The target is an N-terminal E2 ubiquitin-conjugating enzyme from Pancrustacea.

Target sequence: MSSVGRSMSKLSPSERRLQKELMSLIREPPPGVVVDSDQGENLSLWTINMTGAEGTLYEGEHFTLQFKFSPKYPFDSPEVTFIGPNIPVHPHVYSNGHICLSILTDDWSPALSVQTVCLSIVSMLSSCKEKKRPPDNSFYVKTCNKNPKKTKWWYHDDTV

Starting minibinder: GPSRRQKLVRRIFSIISGIYDIMIERARRRGDRRLYDRLKDMNDDFALFMLDLFMEVYEEERRQ

This is the structural model for those sequences.
């Protein structure tokens, strides 16, 4: 039994928030955003499937996102990365799946949610005019921290 | 992006929550179950209070 260690009536505030958000996302998914069918009971780790919107450069493409949550969520931002074989080619998405998006770091707010993040990522992809990696992709991938929340963006020129 | 007041609420939460983390881990290592449970409950109550406070600040600033 993985680490649940808690009674049914004593979920932490973070876990209660995550349970509500997960249920809402399963019951009323945004277009192109679906919680993976293999999503387990571990509230701290979500797998979300994303489909590129019609009329965009990503139409018909399927991506997988991994969300990791600390016990301090929603005050701590989620750690969000693309995983698996289909990492989108985008000026703000590194080839290792790391995402350059300000709401995942400095602009995170407890008022945001997993749904908000998913919609922002769909919007980021949908606004793309040219499929290319960030100009510093090779350097970033070789030097970065495995946890994108903890990577200092010391080459901030590509944060747009 | 978040306002100065919103950032302050998050910073206060981060500091005090970090103190709770230290005290909780110490109680766990000593096997002091009563203190551990009390600290966990206090930490949870603090998180709920701070979230309510954050949302009040957030909503007030949206109306302006």
């Amino acid at each position: 039994m993985s680490s649940v260690g808690r009674s049914m009536s004593k979920l932490s505030p973070s876990e209660r928030r995550l349970q509500k958000e997960l249920m809402s996302l399963i019951r009323e998914p945004p277009p192109g955003v679906v919680v993976d069918s293999d999503q387990g009971e571990n509230l701290s780790l979500w797998t979300i499937n994303m489909t590129g919107a019609e009329g965009t450069l990503y139409e018909g493409e399927h991506f997988t996102l991994q969300f990791k949550f600390s016990p301090k969520y929603p005050f701590d931002s989620p750690e969000v990365t693309f995983i698996g074989p289909n990492i989108p080619v985008h000026p703000h998405v590194y080839s290792n799946g790391h995402i350059c998006l300000s709401i995942l770091t400095d602009d995170w707010s407890p008022a945001l949610s997993v749904q908000t993040v998913c919609l922002s990522i769909v919007s980021m992809l949908s606004s793309c005019k040219e499929k290319k990696r960030p100009p510093d992709n090779s350097f970033y991938v070789k030097t970065c921290n495995k946890n994108p929340k903890k990577t200092k963006w010391w080459y901030h020129d590509d944060t747009v | 992006g978040p306002s100065r007041r919103q950032k302050l609420v998050r910073r206060i939460f981060s500091i005090i929550s970090g103190i709770y983390d230290i005290m909780i881990e110490r109680a766990r290592r000593r096997g002091d179950r009563r203190l551990y449970d009390r600290l966990k409950d206090m930490n949870d109550d603090f998180a709920l209070f701070m979230l309510d406070l954050f949302m009040e600040v957030y909503e007030e600033e949206r109306r302006q």

All structures here, and all verdicts on whether binding rises, falls or holds, are computed rather than measured.

Problem: The binder's L48, in helix 2, rests against target P13. How does predicted binding shift, if at all, with L48→D?

Solution: It shifts upward, and the replacement is kept. D48 still touches P13 and adds a salt bridge to target R16, while binder S17 gains a hydrogen bond to target K72. Giving R16 a polar partner, which leucine cannot be, probably explains the gain.

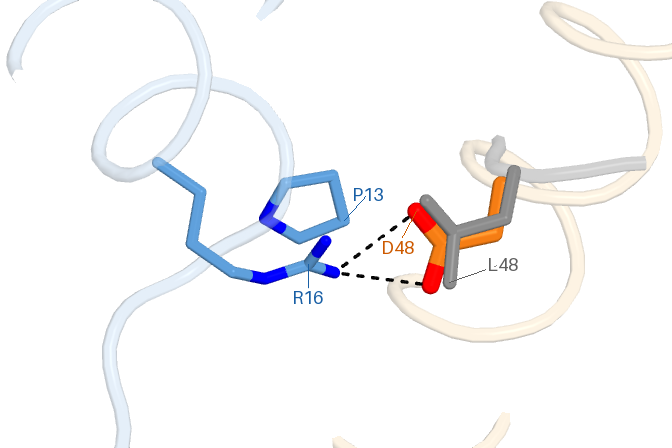
L48→D beside target P13 and R16, with the old side chain gray, the new one orange and target residues blue. The close-ups each come from a single predicted structure, whose polar contacts are dashed; a bond that most other predictions lack is treated as absent in the text.

Problem: Binder D48 now touches target P13 and pairs with R16. How would you characterise the outcome of D48→Q?

Solution: Predicted binding is essentially unchanged, and D48 stays. Glutamine keeps the P13 contact and hydrogen-bonds to R16, suggesting that a neutral polar partner serves about as well as a charged one.

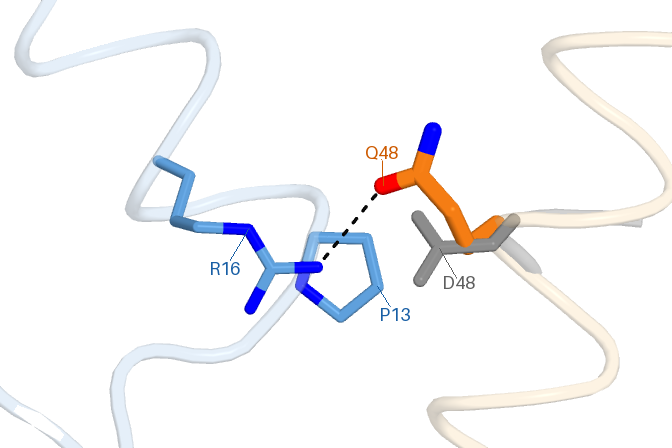
D48→Q beside target P13 and R16.

Problem: Binder D21, in helix 1, forms a salt bridge with target K72, as D48 does with target R16. Does a candidate with D21→Y and D48→Q bind less or more avidly than the best design so far?

Solution: Far less avidly, by prediction, so both are dropped. Q48 again hydrogen-bonds to R16, but Y21 makes no lasting contact, and binder S17 loses its hydrogen bond to K72. Since D48→Q alone is tolerated, the loosened hold on K72 is the likely cause.

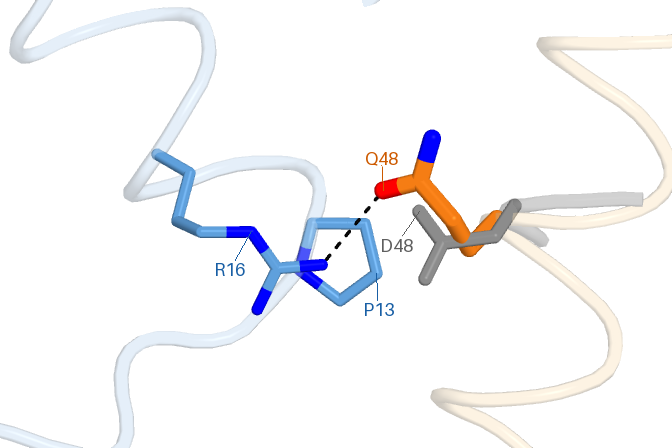
D48→Q, one of this candidate's replacements, with target P13 and R16.

Problem: Binder R10, in helix 1, hydrogen-bonds to the backbone of target F75 and W108 and lies against both residues and P110. Which way, if any, does R10→Y move binding?

Solution: Predicted binding moves sharply downward, and the candidate is set aside. Y10 touches only F75. The rigid ring seems unable to follow the flexible arginine toward W108 and P110, and nothing makes up for the lost hydrogen bonds.

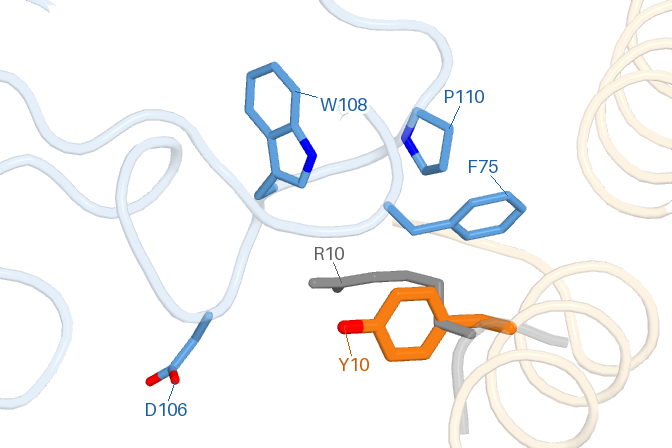
R10→Y with target F75, D106, W108 and P110.

Problem: Binder F13, in helix 1, sits against target K72 and F75, while D48 engages target P13 and R16. What is the outcome of F13→W with D48→H?

Solution: Predicted binding is severely impaired, and neither is kept. The binder cannot be placed reliably on the target, so there are no contacts to explain the loss. Tryptophan may be too bulky, or histidine a poor partner for R16, but their effects cannot be separated.

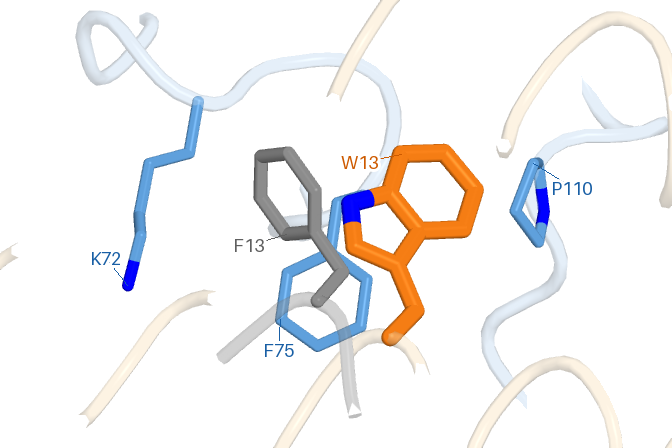
F13→W with target K72, F75 and P110.

Problem: Binder S17, in helix 1, touches target K72 and hydrogen-bonds to it. Does the S17→R candidate bind less or more avidly than the best design so far?

Solution: It is predicted to bind less avidly, so serine stays. R17 still touches K72 and hydrogen-bonds to the backbone of target P71, but the hydrogen bond to K72 and binder D21's salt bridge disappear. A long, positive side chain plausibly pushes the lysine away from its partner.

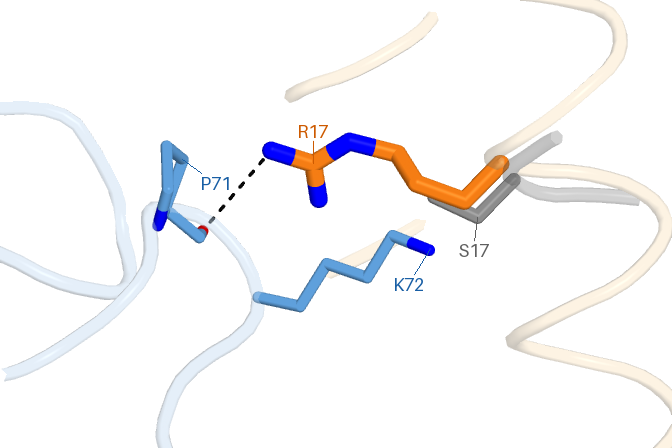
S17→R with target P71 and K72.

Problem: The ring of binder F13 lies against target K72 and F75. How does binding respond, if at all, to F13→S?

Solution: Modelled binding falls, and F13 remains. Serine touches F75 but not K72, and binder R10 loses contact with target P110. So small a side chain probably leaves bare a surface that the ring covers.

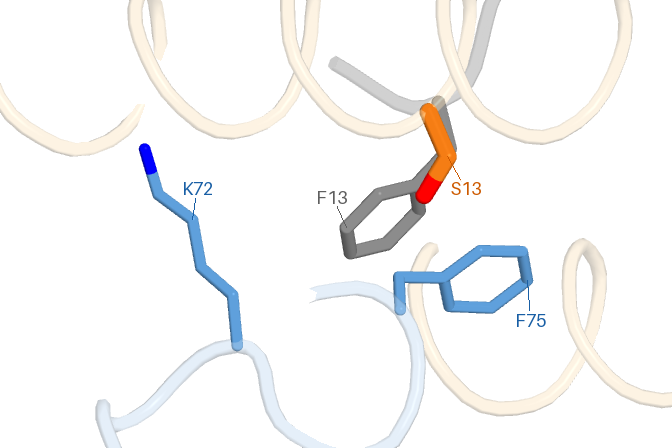
F13→S with target K72 and F75.

Problem: Binder P2, in the opening loop, touches target D107, and L51, in helix 2, touches target P74 and F75. How would you describe the effect of P2→A with L51→F?

Solution: Computed binding is about the same, and neither is adopted. A2 loses the D107 contact, while F51 keeps leucine's partners and adds target P110. Binder F54 also reaches target A111. Gains and losses may cancel, or each may matter little.

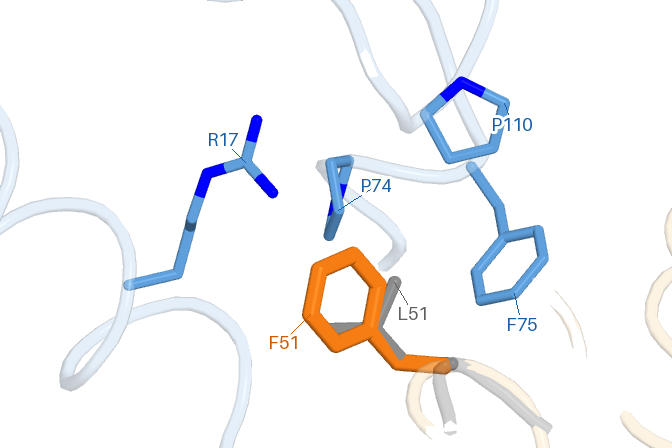
L51→F with target R17, P74, F75 and P110.

Problem: In the binder's helix 2, D44 touches target P13, and F54 touches target F75 and P110. With D44→I and F54→W, is binding less or more avid?

Solution: Far less avid, in the prediction, and both are discarded. No dependable bound arrangement emerges, so contacts offer no explanation. The larger ring might crowd the interface, but either replacement could be responsible.

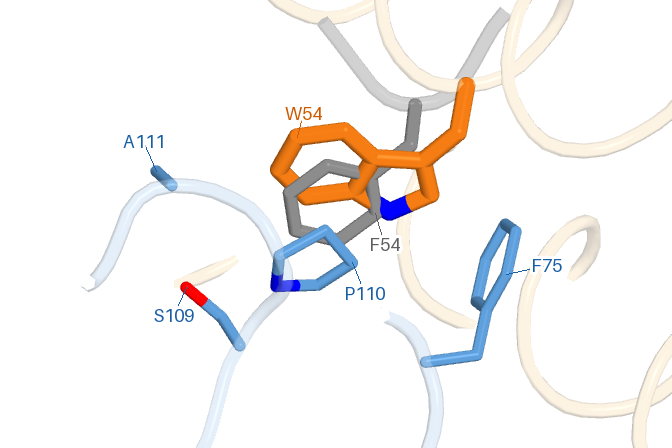
F54→W with target F75, S109, P110 and A111.

Problem: Also in helix 2, binder R33 has no lasting target contact, and D37 only grazes target S7. Does binding shift with R33→A and D37→S?

Solution: Predicted binding hardly shifts, and the pair is not carried forward. Neither new residue engages the target, which suggests that these positions lie outside the working interface.

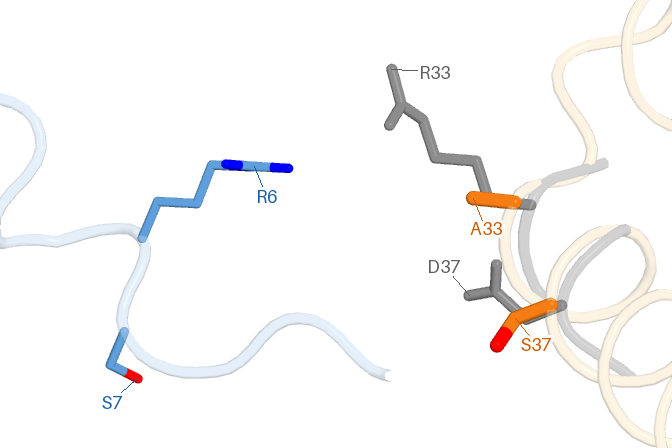
R33→A and D37→S with target R6 and S7.

Problem: Binder E59, late in helix 2, makes no persistent contact with the target. What is the outcome of the charge reversal E59→R?

Solution: Modelled binding is much the same, and E59 stays. Arginine finds no partner either, probably because the target is out of reach. Binder S17's hydrogen bond to target K72 drops out at no evident cost.

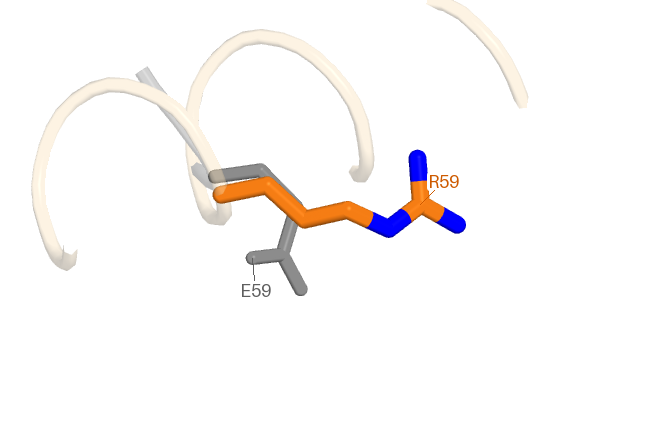
E59→R, with no target residue near enough to be drawn.

Problem: Binder A47, in helix 2, touches only target P13. Does the A47→F candidate bind less or more avidly than the best design so far?

Solution: More avidly, by prediction, and F47 joins D48 in the design. The ring spans target P13, S14, K72, P74 and F75, although binder R10 and F54 lose touch with F75. It appears to fill a space between the target's helix and loop that alanine leaves empty.

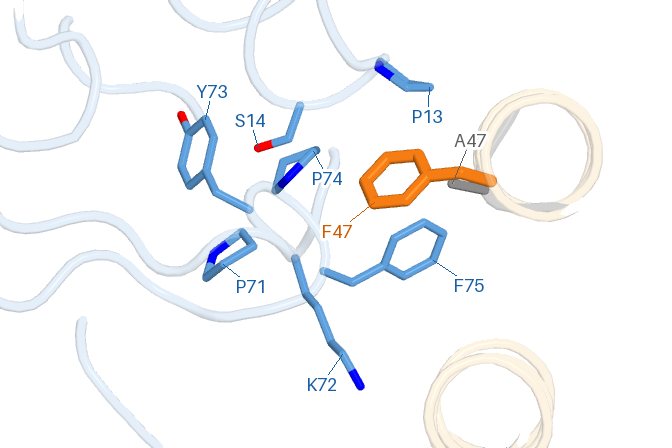
A47→F with target P13, S14 and P71 through F75.

Problem: With F47 in place, binder D21 still pairs with target K72. How does binding shift, if at all, with D21→V?

Solution: The predicted shift is downward, so D21 is retained. Valine makes no stable contact, binder S17 lets go of K72 entirely, and binder P2 leaves target D107. The aspartate probably both attracts the lysine and holds it beside S17.

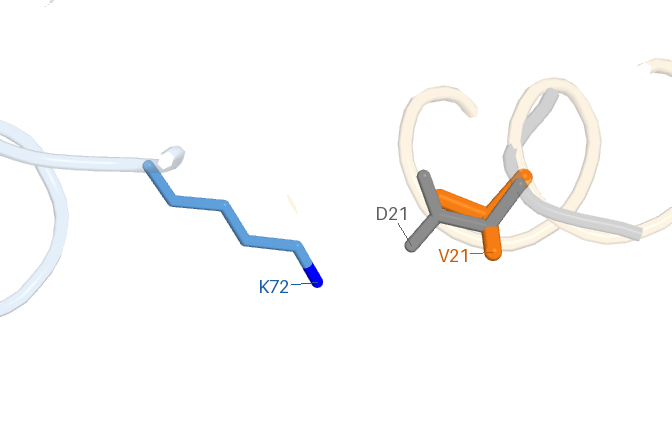
D21→V with target K72.

Problem: Binder F13 contacts target K72 and F75. How would you characterise the effect of F13→Y?

Solution: Predicted binding is practically unchanged, and phenylalanine stays. Tyrosine keeps the same partners, and binder F47 additionally touches target Y73. The shared ring seems to do the work, with the hydroxyl adding little.

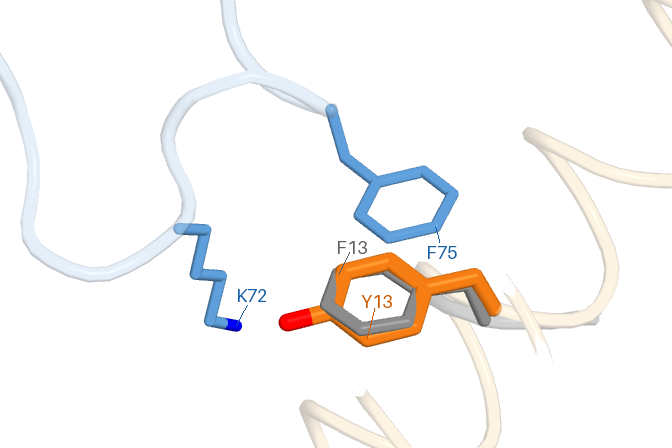
F13→Y with target K72 and F75.

Problem: Binder D21 has its salt bridge to target K72. Does a candidate with D21→Y alone bind less or more avidly than the best design so far?

Solution: It is expected to bind less avidly and is not kept. Y21 finds no lasting partner, and binder S17 again loses hold of K72. Valine and tyrosine differ greatly in shape yet both fall short, which points to the missing negative charge.

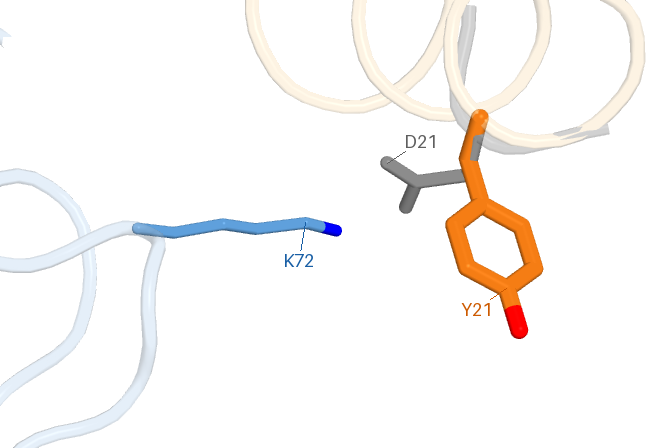
D21→Y with target K72.

Problem: Binder R10 hydrogen-bonds to the backbone of target F75 and W108 and touches W108 and P110, while binder S14, a turn along helix 1, has no regular partner. Where does binding go with R10→M and S14→H?

Solution: Predicted binding goes up, and both are kept. M10 gives up the backbone bonds but lies along target W108, S109 and P110. H14 touches target F75 and hydrogen-bonds to D76. Binder P2 and F54 also reach target S109, and F54 meets A111. Flexible nonpolar packing and a new polar contact may together outweigh the lost bonds, though neither replacement can be credited alone.

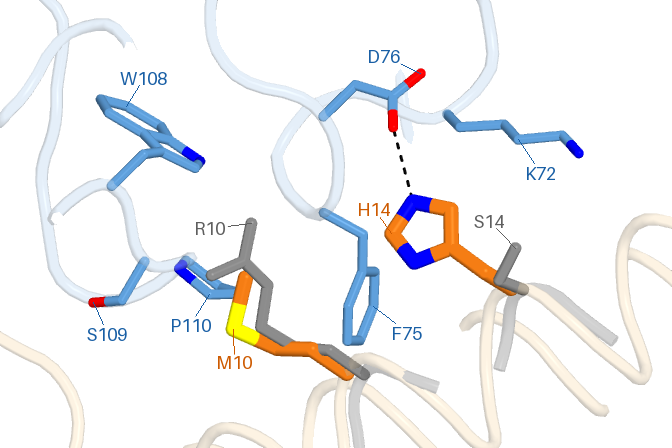
R10→M and S14→H with target K72, F75, D76, W108, S109 and P110.

The best design overall carries R10→M, S14→H, A47→F and L48→D. It is predicted to bind far better than the start, with a confidently modelled interface.

Final sequence: GPSRRQKLVMRIFHIISGIYDIMIERARRRGDRRLYDRLKDMNDDFFDFMLDLFMEVYEEERRQ

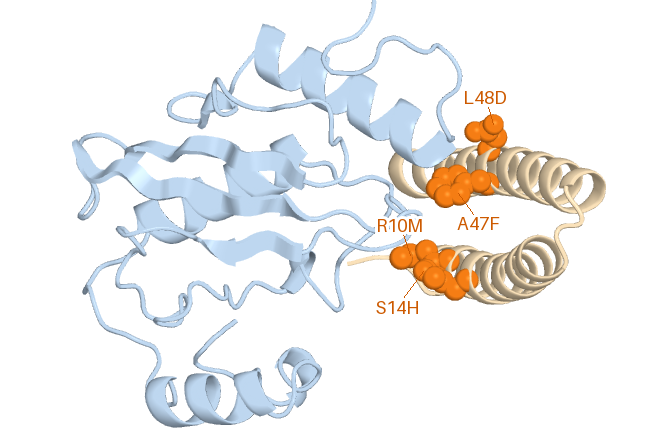
The whole final complex, with the target pale blue, the binder pale orange and side chains that differ from the start as orange spheres.

The predictions favor a binder with a nonpolar centre covering target P74 and F75. That means phenylalanine at binder position 47, reaching across to target P13, and phenylalanine or tyrosine at binder position 13, supported by M50 and L51. Binder M10, F54, M55 and Y58 extend the packing along the target loop from W108 to A111, with M10 favored in combination with H14, which reaches target D76.

Around that centre, they favor polar partners for the target's positive residues: aspartate at binder position 21 and a small serine at 17 for K72, and aspartate or glutamine at 48 for R16. They argue against valine or tyrosine at binder position 21, arginine at 17, serine at 13 and tyrosine at 10. The pairs F13→W with D48→H and D44→I with F54→W are also best avoided, although the harmful member of each is unknown.